Researcher: The target is a phosphoadenosine phosphosulfate reductase family protein from Acinetobacter baumannii.

Target sequence: MKKFYQISFSGGRTSAYLTYYLLRNFSHLYNFIVTFANTGIEHEKTLEFVDNCDKYFNFNTVWLEPVINPQKE

Starting binder: SPKKGESKFSKSMLDMLLDMISQLSGKLLLNLAGFTYAMEMEDVESEEDLPEDEKEYIKKMKKIAKKNGISSKEIKEMAKKMAQ

Computed backbone of the complex, before any changes:
Amino acid sequence: MKKFYQISFSGGRTSAYLTYYLLRNFSHLYNFIVTFANTGIEHEKTLEFVDNCDKYFNFNTVWLEPVINPQKE
Amino acid sequence: SPKKGESKFSKSMLDMLLDMISQLSGKLLLNLAGFTYAMEMEDVESEEDLPEDEKEYIKKMKKIAKKNGISSKEIKEMAKKMAQ
Repeated sequence: MKKFYQISFSGGRTSAYLTYYLLRNFSHLYNFIVTFANTGIEHEKTLEFVDNCDKYFNFNTVWLEPVINPQKE
Repeated sequence: SPKKGESKFSKSMLDMLLDMISQLSGKLLLNLAGFTYAMEMEDVESEEDLPEDEKEYIKKMKKIAKKNGISSKEIKEMAKKMAQ
């Protein structure tokens, strides 16, 4: 069973380039899980870019969202 | 004059890279070390201009590579090829 690594993808271009490189060149050795922390204050273009990376580069990004106040209405 | 910027990579990303570096050898180690060196040095003129956590990554990565028979010169040459 291959070791798992979590790639903490920031949604920026540099982070995407590194993520793509790791997935392309090291996936035969490791299992990667790509994560993106959606803080709720991200620029709309960043969210679009993360979606496009999933669509065109198969990142299969897991979107992480903080639970800020689940008791409030 | 050069200014320190904020790190391009999170601590978790740098820690992951060092863990990978520690498990690799040969061409795979050279390729990963070279690629990350190219990315680190893309926007700066020298290693001294990098944020402290990225300088520490490079120091540790070079140390591990040397133990595996890969010189800092080889890493830099590979990084040049990848940056072209």

None of these binders has been made or tested, so every structure and binding effect is a prediction.

The first round pairs L28F with F35L. The binder's Leu28 rests on the target's Phe26, and its Phe35 covers the target's Tyr17, Leu18 and Tyr21. Is predicted affinity better than the starting design's?

Modeller: No, it is far poorer. The variant has no reliable placement on the target, so its contacts are unknown. Both positions stay hydrophobic, which suggests that shape matters too, but neither mutation can be blamed alone. The starting design remains the baseline.

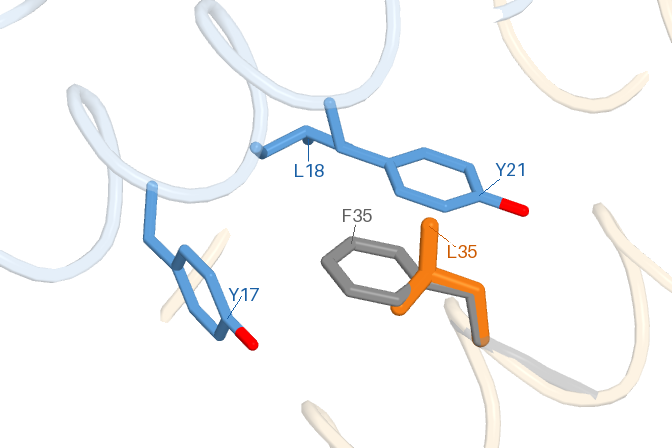
F35L overlaid on the earlier pose near Tyr17, Leu18 and Tyr21, with the old side chain gray, the new one orange and target residues blue. Dashes in these pictures mark polar contacts in a single prediction; the description keeps to bonds found in a majority of the models.

Researcher: Next are Q23K and L32F. The binder's Gln23 hydrogen-bonds to the target's Tyr5, and its Leu32 touches the target's Phe26. Tighter, looser or the same?

Modeller: Much looser, by prediction, with no trustworthy bound structure. Lysine cannot accept a hydrogen bond as glutamine can, and a rigid ring may not fit where leucine does. Either could be responsible.

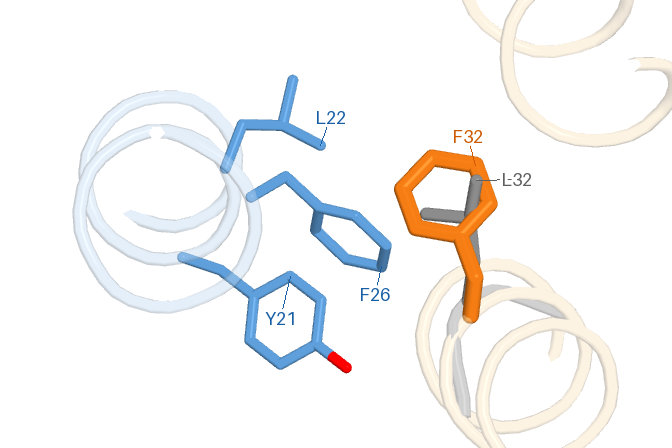
L32F overlaid on the earlier pose, beside the target's Tyr21, Leu22 and Phe26.

Researcher: What about S10D with M20E? The binder's Ser10 grazes the target's Ser8, while its Met20 sits among the target's Tyr5, Leu22, Phe26, Tyr30 and Phe32. Which way, if any, does binding move?

Modeller: Sharply downward in the prediction, and the complex is too uncertain to read. Burying a carboxylate among aromatic and aliphatic side chains means stripping away its water with little in return. That makes M20E the likelier cause, though S10D may contribute.

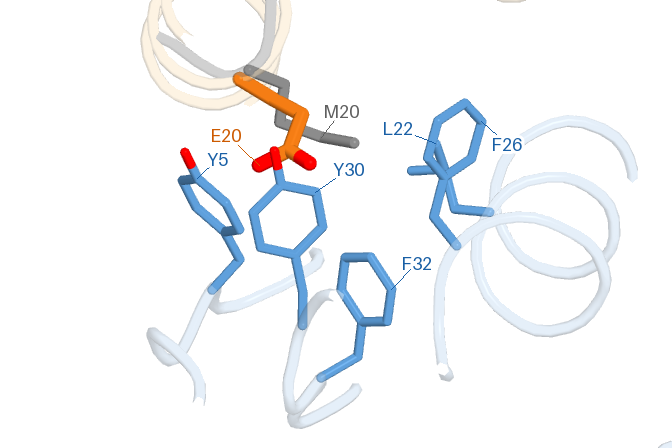
M20E overlaid on the earlier pose, among the target's Tyr5, Leu22, Phe26, Tyr30 and Phe32.

Researcher: Now take L17K, L28F and F35Y. The binder's Leu17 meets the target's Leu18, while Leu28 and Phe35 lie against the target's Phe26 and its Tyr17, Leu18 and Tyr21, respectively. How is the bound state affected?

Modeller: It is predicted to be strongly destabilised, and no dependable pose emerges. Lysine brings charge to a nonpolar contact, while the other mutations add bulk and a hydroxyl. Their effects cannot be separated.

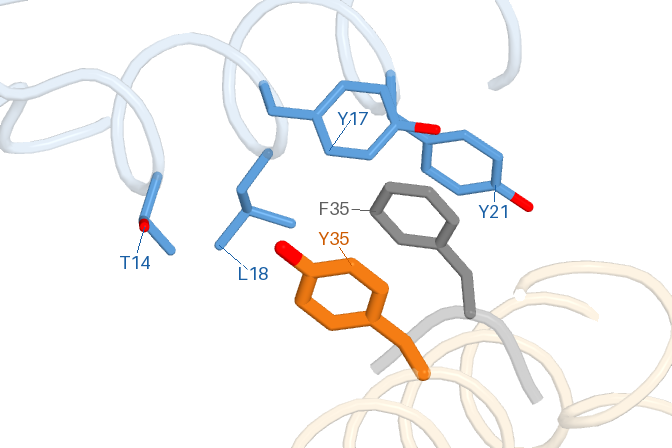
F35Y overlaid on the earlier pose, near the target's Thr14, Tyr17, Leu18 and Tyr21.

Researcher: F35N comes alone, replacing the ring that covers the target's Tyr17, Leu18 and Tyr21. Is it an improvement?

Modeller: No, the prediction is a large regression, without a credible docking arrangement. Here the mutation is isolated. I infer that a polar amide suits this largely nonpolar patch poorly, though that does not establish that a ring is required.

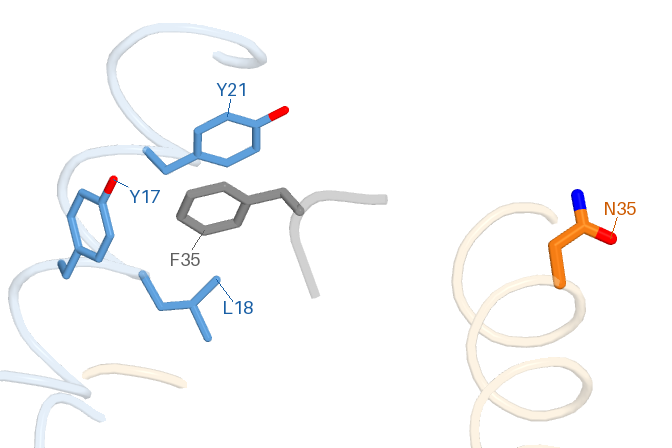
F35N overlaid on the earlier pose, facing the target's Tyr17, Leu18 and Tyr21.

Researcher: The binder's Phe9, in a loop before its first helix, lies against the target's Thr14 and Leu18. Does F9Y give better affinity than the baseline?

Modeller: No, computed affinity is far poorer, and the binder's placement becomes uncertain. The only addition is a hydroxyl. There may be no room for it, or no partner to make up for the water it would lose.

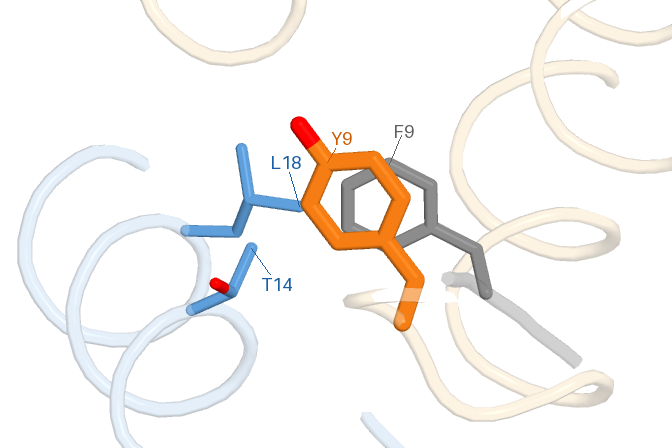
F9Y beside the target's Thr14 and Leu18.

Researcher: Give me a verdict on M16F. Met16, on the binder's first helix, contacts Tyr5 and Ile7 on a target strand.

Modeller: Much looser, as modelled, with no pose firm enough to interpret. Methionine can bend to follow a surface. Phenylalanine is broader and stiffer, so it probably fits this strand badly despite being hydrophobic.

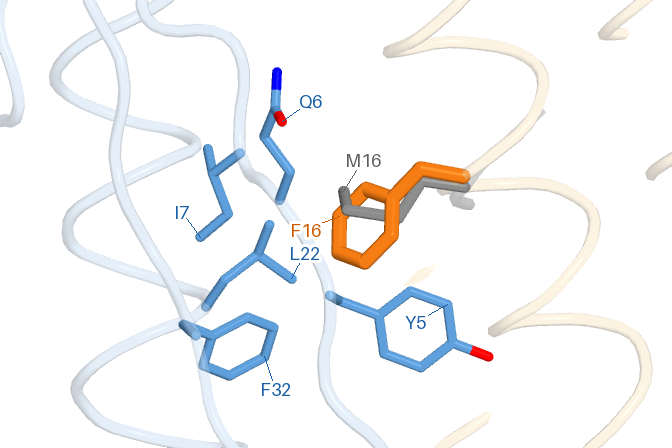
M16F near the target's Tyr5, Gln6, Ile7, Leu22 and Phe32.

Researcher: M78K is on the binder's fourth helix, where Met78 has no lasting contact with the target. In what direction, if any, does it move binding?

Modeller: Upward, according to the prediction, and M78K enters the baseline. Lys78 makes no lasting contact either, so the interface does not explain the gain. Lysine might suit the binder's own surface better, but that is conjecture.

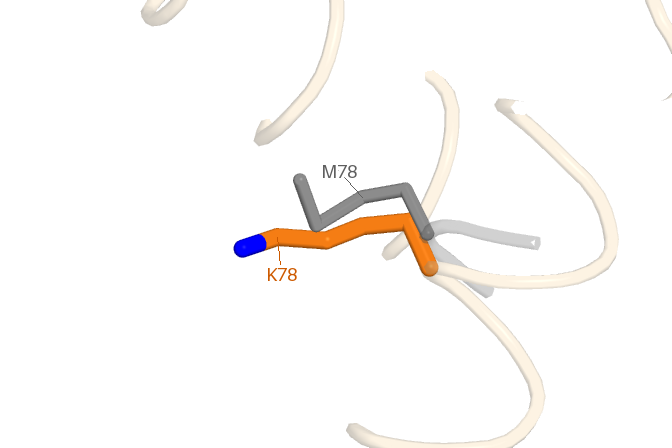
M78K, with no target residue close enough to be drawn.

Researcher: Then come F9Y, L28I and F35M. On the target, the original residues touch Thr14 and Leu18, then Phe26, then Tyr17, Leu18 and Tyr21. What is the impact on the bound state?

Modeller: It is heavily destabilised in the model, and the arrangement is unresolved. F9Y has a similar effect alone and could account for this, so we learn little about isoleucine at 28 or methionine at 35.

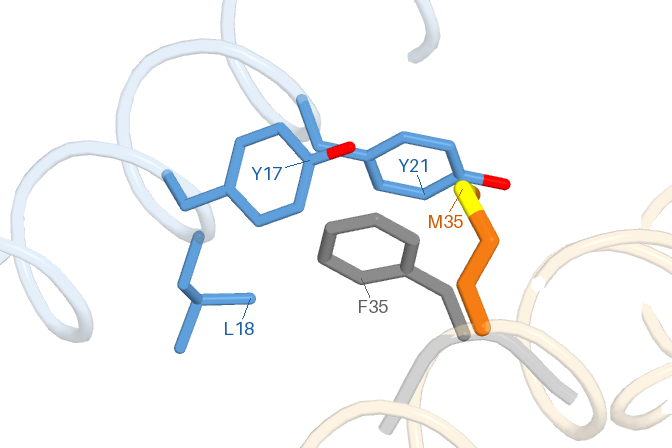
F35M overlaid on the earlier pose, by the target's Tyr17, Leu18 and Tyr21.

Researcher: Consider F35A, E42S and Y57F. The binder's Phe35 still covers the target's Tyr17, Leu18 and Tyr21, its Glu42 brushes the target's Arg13, and its Tyr57 has no regular target contact. Does this variant improve binding?

Modeller: Yes, it is a predicted improvement, and all three join the baseline. Of those three target partners, Ala35 keeps only Tyr21. Ser42 lightly touches the target's Thr14, Phe57 stays out of the interface, and the binder's Leu28 now also reaches the target's Leu29. A small nonpolar residue at 35 may let the second helix settle differently. No single mutation earns the credit, but the large ring is evidently dispensable in this combination.

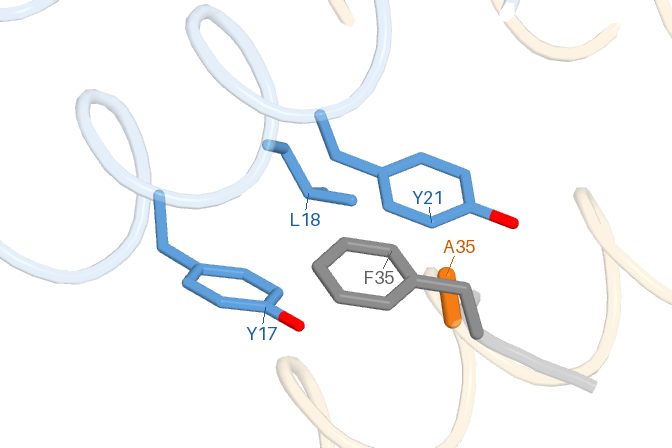
F35A opposite the target's Tyr17, Leu18 and Tyr21.

Researcher: Next are S12E and L28D. The binder's Ser12 skims the target's Ser8, and its Leu28 lies on the target's Phe26 and Leu29. Is affinity better than the baseline's?

Modeller: Yes, modelled affinity is better, and both are carried forward. Glu12 still only skims Ser8, while Asp28 keeps Phe26 and gives up Leu29. Those contacts offer no clear reason for the gain. Both positions may be exposed enough for a carboxylate to stay hydrated, but I cannot say which mutation helps.

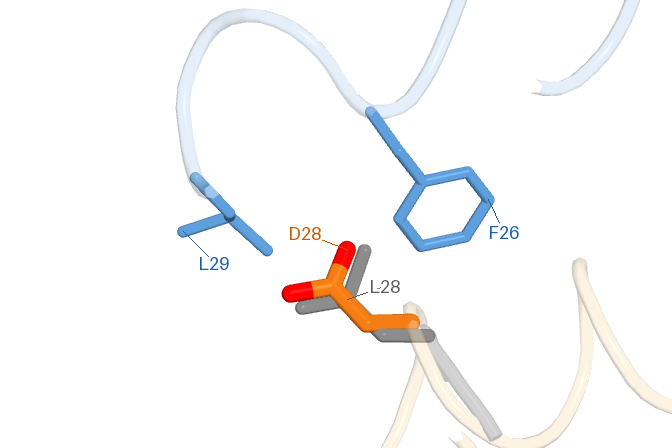
L28D beside the target's Phe26 and Leu29.

Researcher: In this baseline, the binder's Phe9 touches the target's Thr14, Ser15 and Leu18. Is F9T tighter, looser or the same?

Modeller: It is predicted to be far looser. Thr9 holds no persistent contact. The binder's Lys8 also leaves the target's Thr14, and the binder's Ser10 loses its hydrogen bond to the backbone of the target's Ser8. The ring seems to anchor the whole loop, and threonine is probably too short and polar to do that.

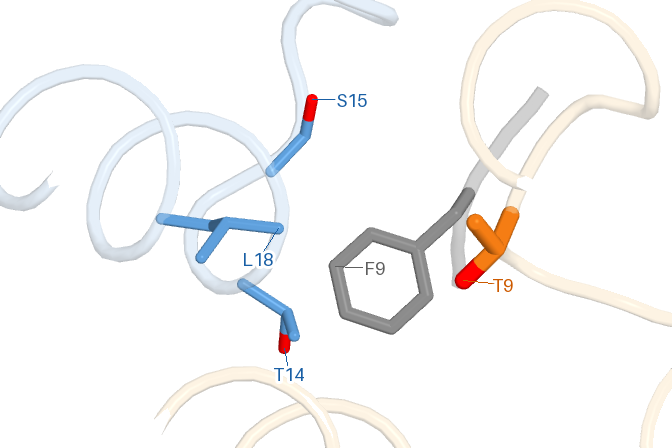
F9T near the target's Thr14, Ser15 and Leu18.

Researcher: Now F9L, D19S and L24V. Phe9 has those same partners. The binder's Asp19 forms a salt bridge with the target's Lys3, and both hydrogen-bonds to and leans on its Tyr5. The binder's Leu24 touches the target's Phe26 and Tyr30. Where does binding go?

Modeller: The prediction moves it steeply downward. Leu9 keeps all three partners, but the binder's Ser10 loses its hydrogen bond. Ser19 retains the Tyr5 interactions without the salt bridge, and Val24 reaches only Tyr30. Several losses from smaller side chains may add up, though their shares are unknown.

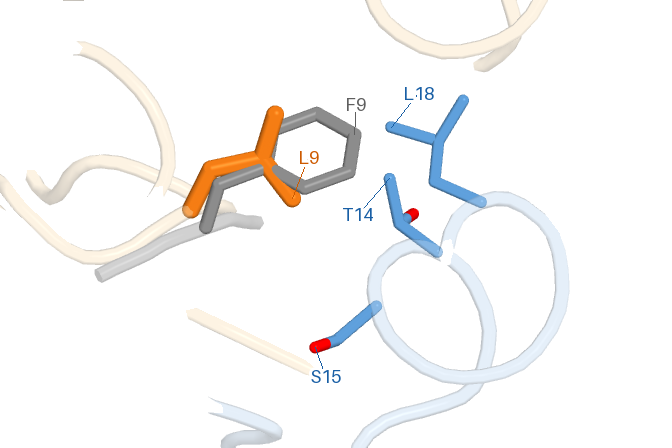
F9L against the target's Thr14, Ser15 and Leu18.

Researcher: How would you characterise the bound state with D19A and N31V? Asp19 engages the target's Lys3 and Tyr5, and the binder's Asn31 has a backbone hydrogen bond with the target's Tyr21.

Modeller: Greatly destabilised, by prediction. Ala19 loses the salt bridge and hydrogen bond and scarcely reaches Tyr5. Val31 trades its hydrogen bond for nonpolar contact with the target's Tyr21 and Phe26. The binder's Met39 gains Tyr21, but its Leu24 and Asp28 both leave Phe26. The new packing apparently cannot repay these losses. Both variants that remove Asp19 fare badly, which points to its salt bridge without isolating it.

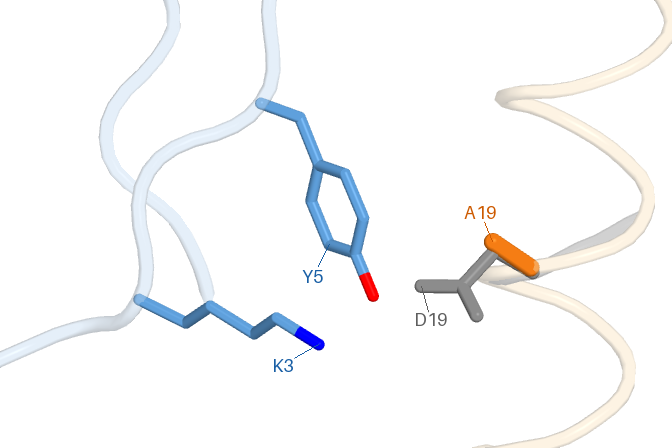
D19A beside the target's Lys3 and Tyr5.

Researcher: The binder's Leu17 now nestles against the target's Leu18 and Leu22. Is L17G an improvement?

Modeller: No, it is a large computed regression. Gly17 has no stable target contact, and the binder's Asp28 loses the target's Phe26, although its Met39 picks up the target's Tyr21. Glycine probably leaves a gap in the hydrophobic interface, and its flexibility may weaken the first helix.

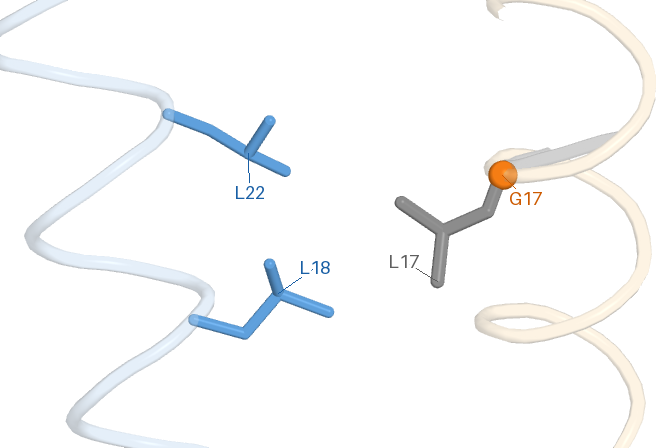
L17G opposite the target's Leu18 and Leu22.

Researcher: Take F9A, L17F and A35F together. On the target, Phe9 meets Thr14, Ser15 and Leu18, Leu17 meets Leu18 and Leu22, and Ala35 meets Tyr21. Does affinity beat the baseline's?

Modeller: No, expected affinity is far poorer. Phe17 keeps both leucines and Phe35 regains Tyr17 and Leu18, but Ala9 only grazes Leu18. The binder's Lys8 and Ser10 lose their hold, and its Met13 leaves the target's Ile7. The loop's losses resemble those with F9T, so I suspect F9A, without being able to clear the other two.

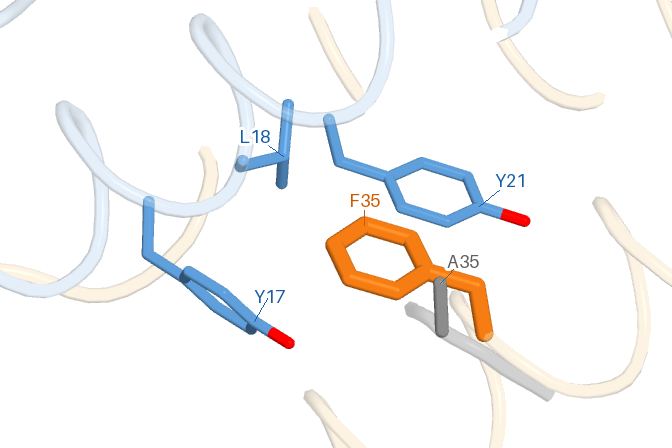
A35F facing the target's Tyr17, Leu18 and Tyr21.

Researcher: What is the verdict on M13F? The binder's Met13 spans the target's Ile7 and Leu18.

Modeller: Looser in the prediction, though the drop is more moderate. Phe13 keeps both partners and adds the target's Ser15. However, the binder's Ser10 loses its hydrogen bond and its Leu17 parts from the target's Leu18. The ring seems to gain its contact by displacing its neighbours.

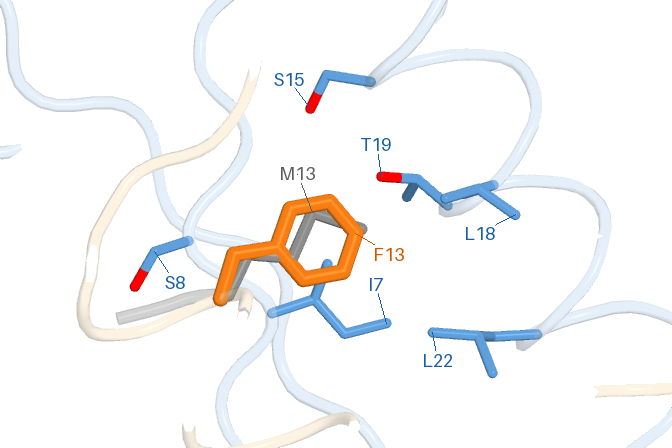
M13F among the target's Ile7, Ser8, Ser15, Leu18, Thr19 and Leu22.

Researcher: Then E12Q, M20L and L32F. The binder's Glu12 brushes the target's Ser8, its Met20 fills the target's cluster of Tyr5, Leu22, Phe26, Tyr30 and Phe32, and its Leu32 touches Phe26. Which way does binding move?

Modeller: Far downward, as computed, with no reliable bound structure. Branched leucine may not fit the cluster as methionine does. But L32F also appears in another poorly faring variant, and Glu12 loses its charge, so the cause stays open.

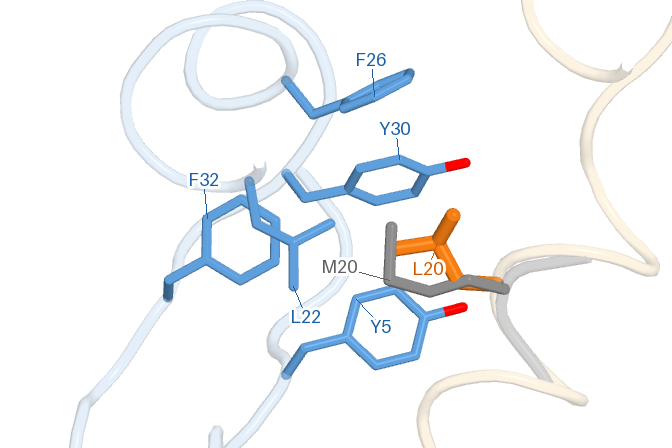
M20L overlaid on the earlier pose, among the target's Tyr5, Leu22, Phe26, Tyr30 and Phe32.

Researcher: Which design is best overall?

Modeller: The one carrying S12E, L28D, F35A, E42S, Y57F and M78K. It is predicted to bind far better than the start, with a confidently modelled interface.

Its sequence: SPKKGESKFSKEMLDMLLDMISQLSGKDLLNLAGATYAMEMSDVESEEDLPEDEKEFIKKMKKIAKKNGISSKEIKEKAKKMAQ

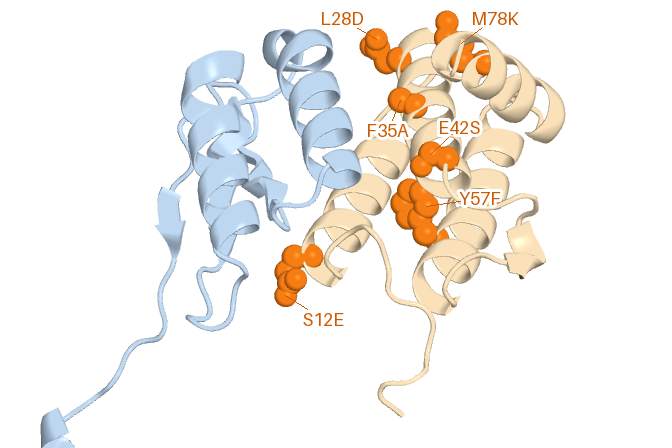
The final complex, with the target pale blue, the binder pale orange and side chains that differ from the start as orange spheres.

Researcher: So what does this target want from a binder?

Modeller: The predictions favor a closely fitted hydrophobic face. Phenylalanine at binder position 9 anchors the loop against the target's Thr14, Ser15 and Leu18. Flexible methionines at 13 and 16 follow the target's Ile7, and leucine at 17 covers its Leu18 and Leu22. Methionine at 20 fills the aromatic cluster, with leucines at 24 and 32 on the target's Phe26. Aspartate at 19 pairs with the target's Lys3 and Tyr5, and asparagine at 31 bonds with its Tyr21. Evidence for 19, 20, 24, 31 and 32 comes only from combined mutations.

Alanine at 35 and acidic residues at 12 and 28 belong to the favored design, though none is assessed alone. The predictions argue against shrinking Phe9 or giving it a hydroxyl, against rings at 13 or 16, glycine at 17 and asparagine at 35, and probably against charge at 17 or 20.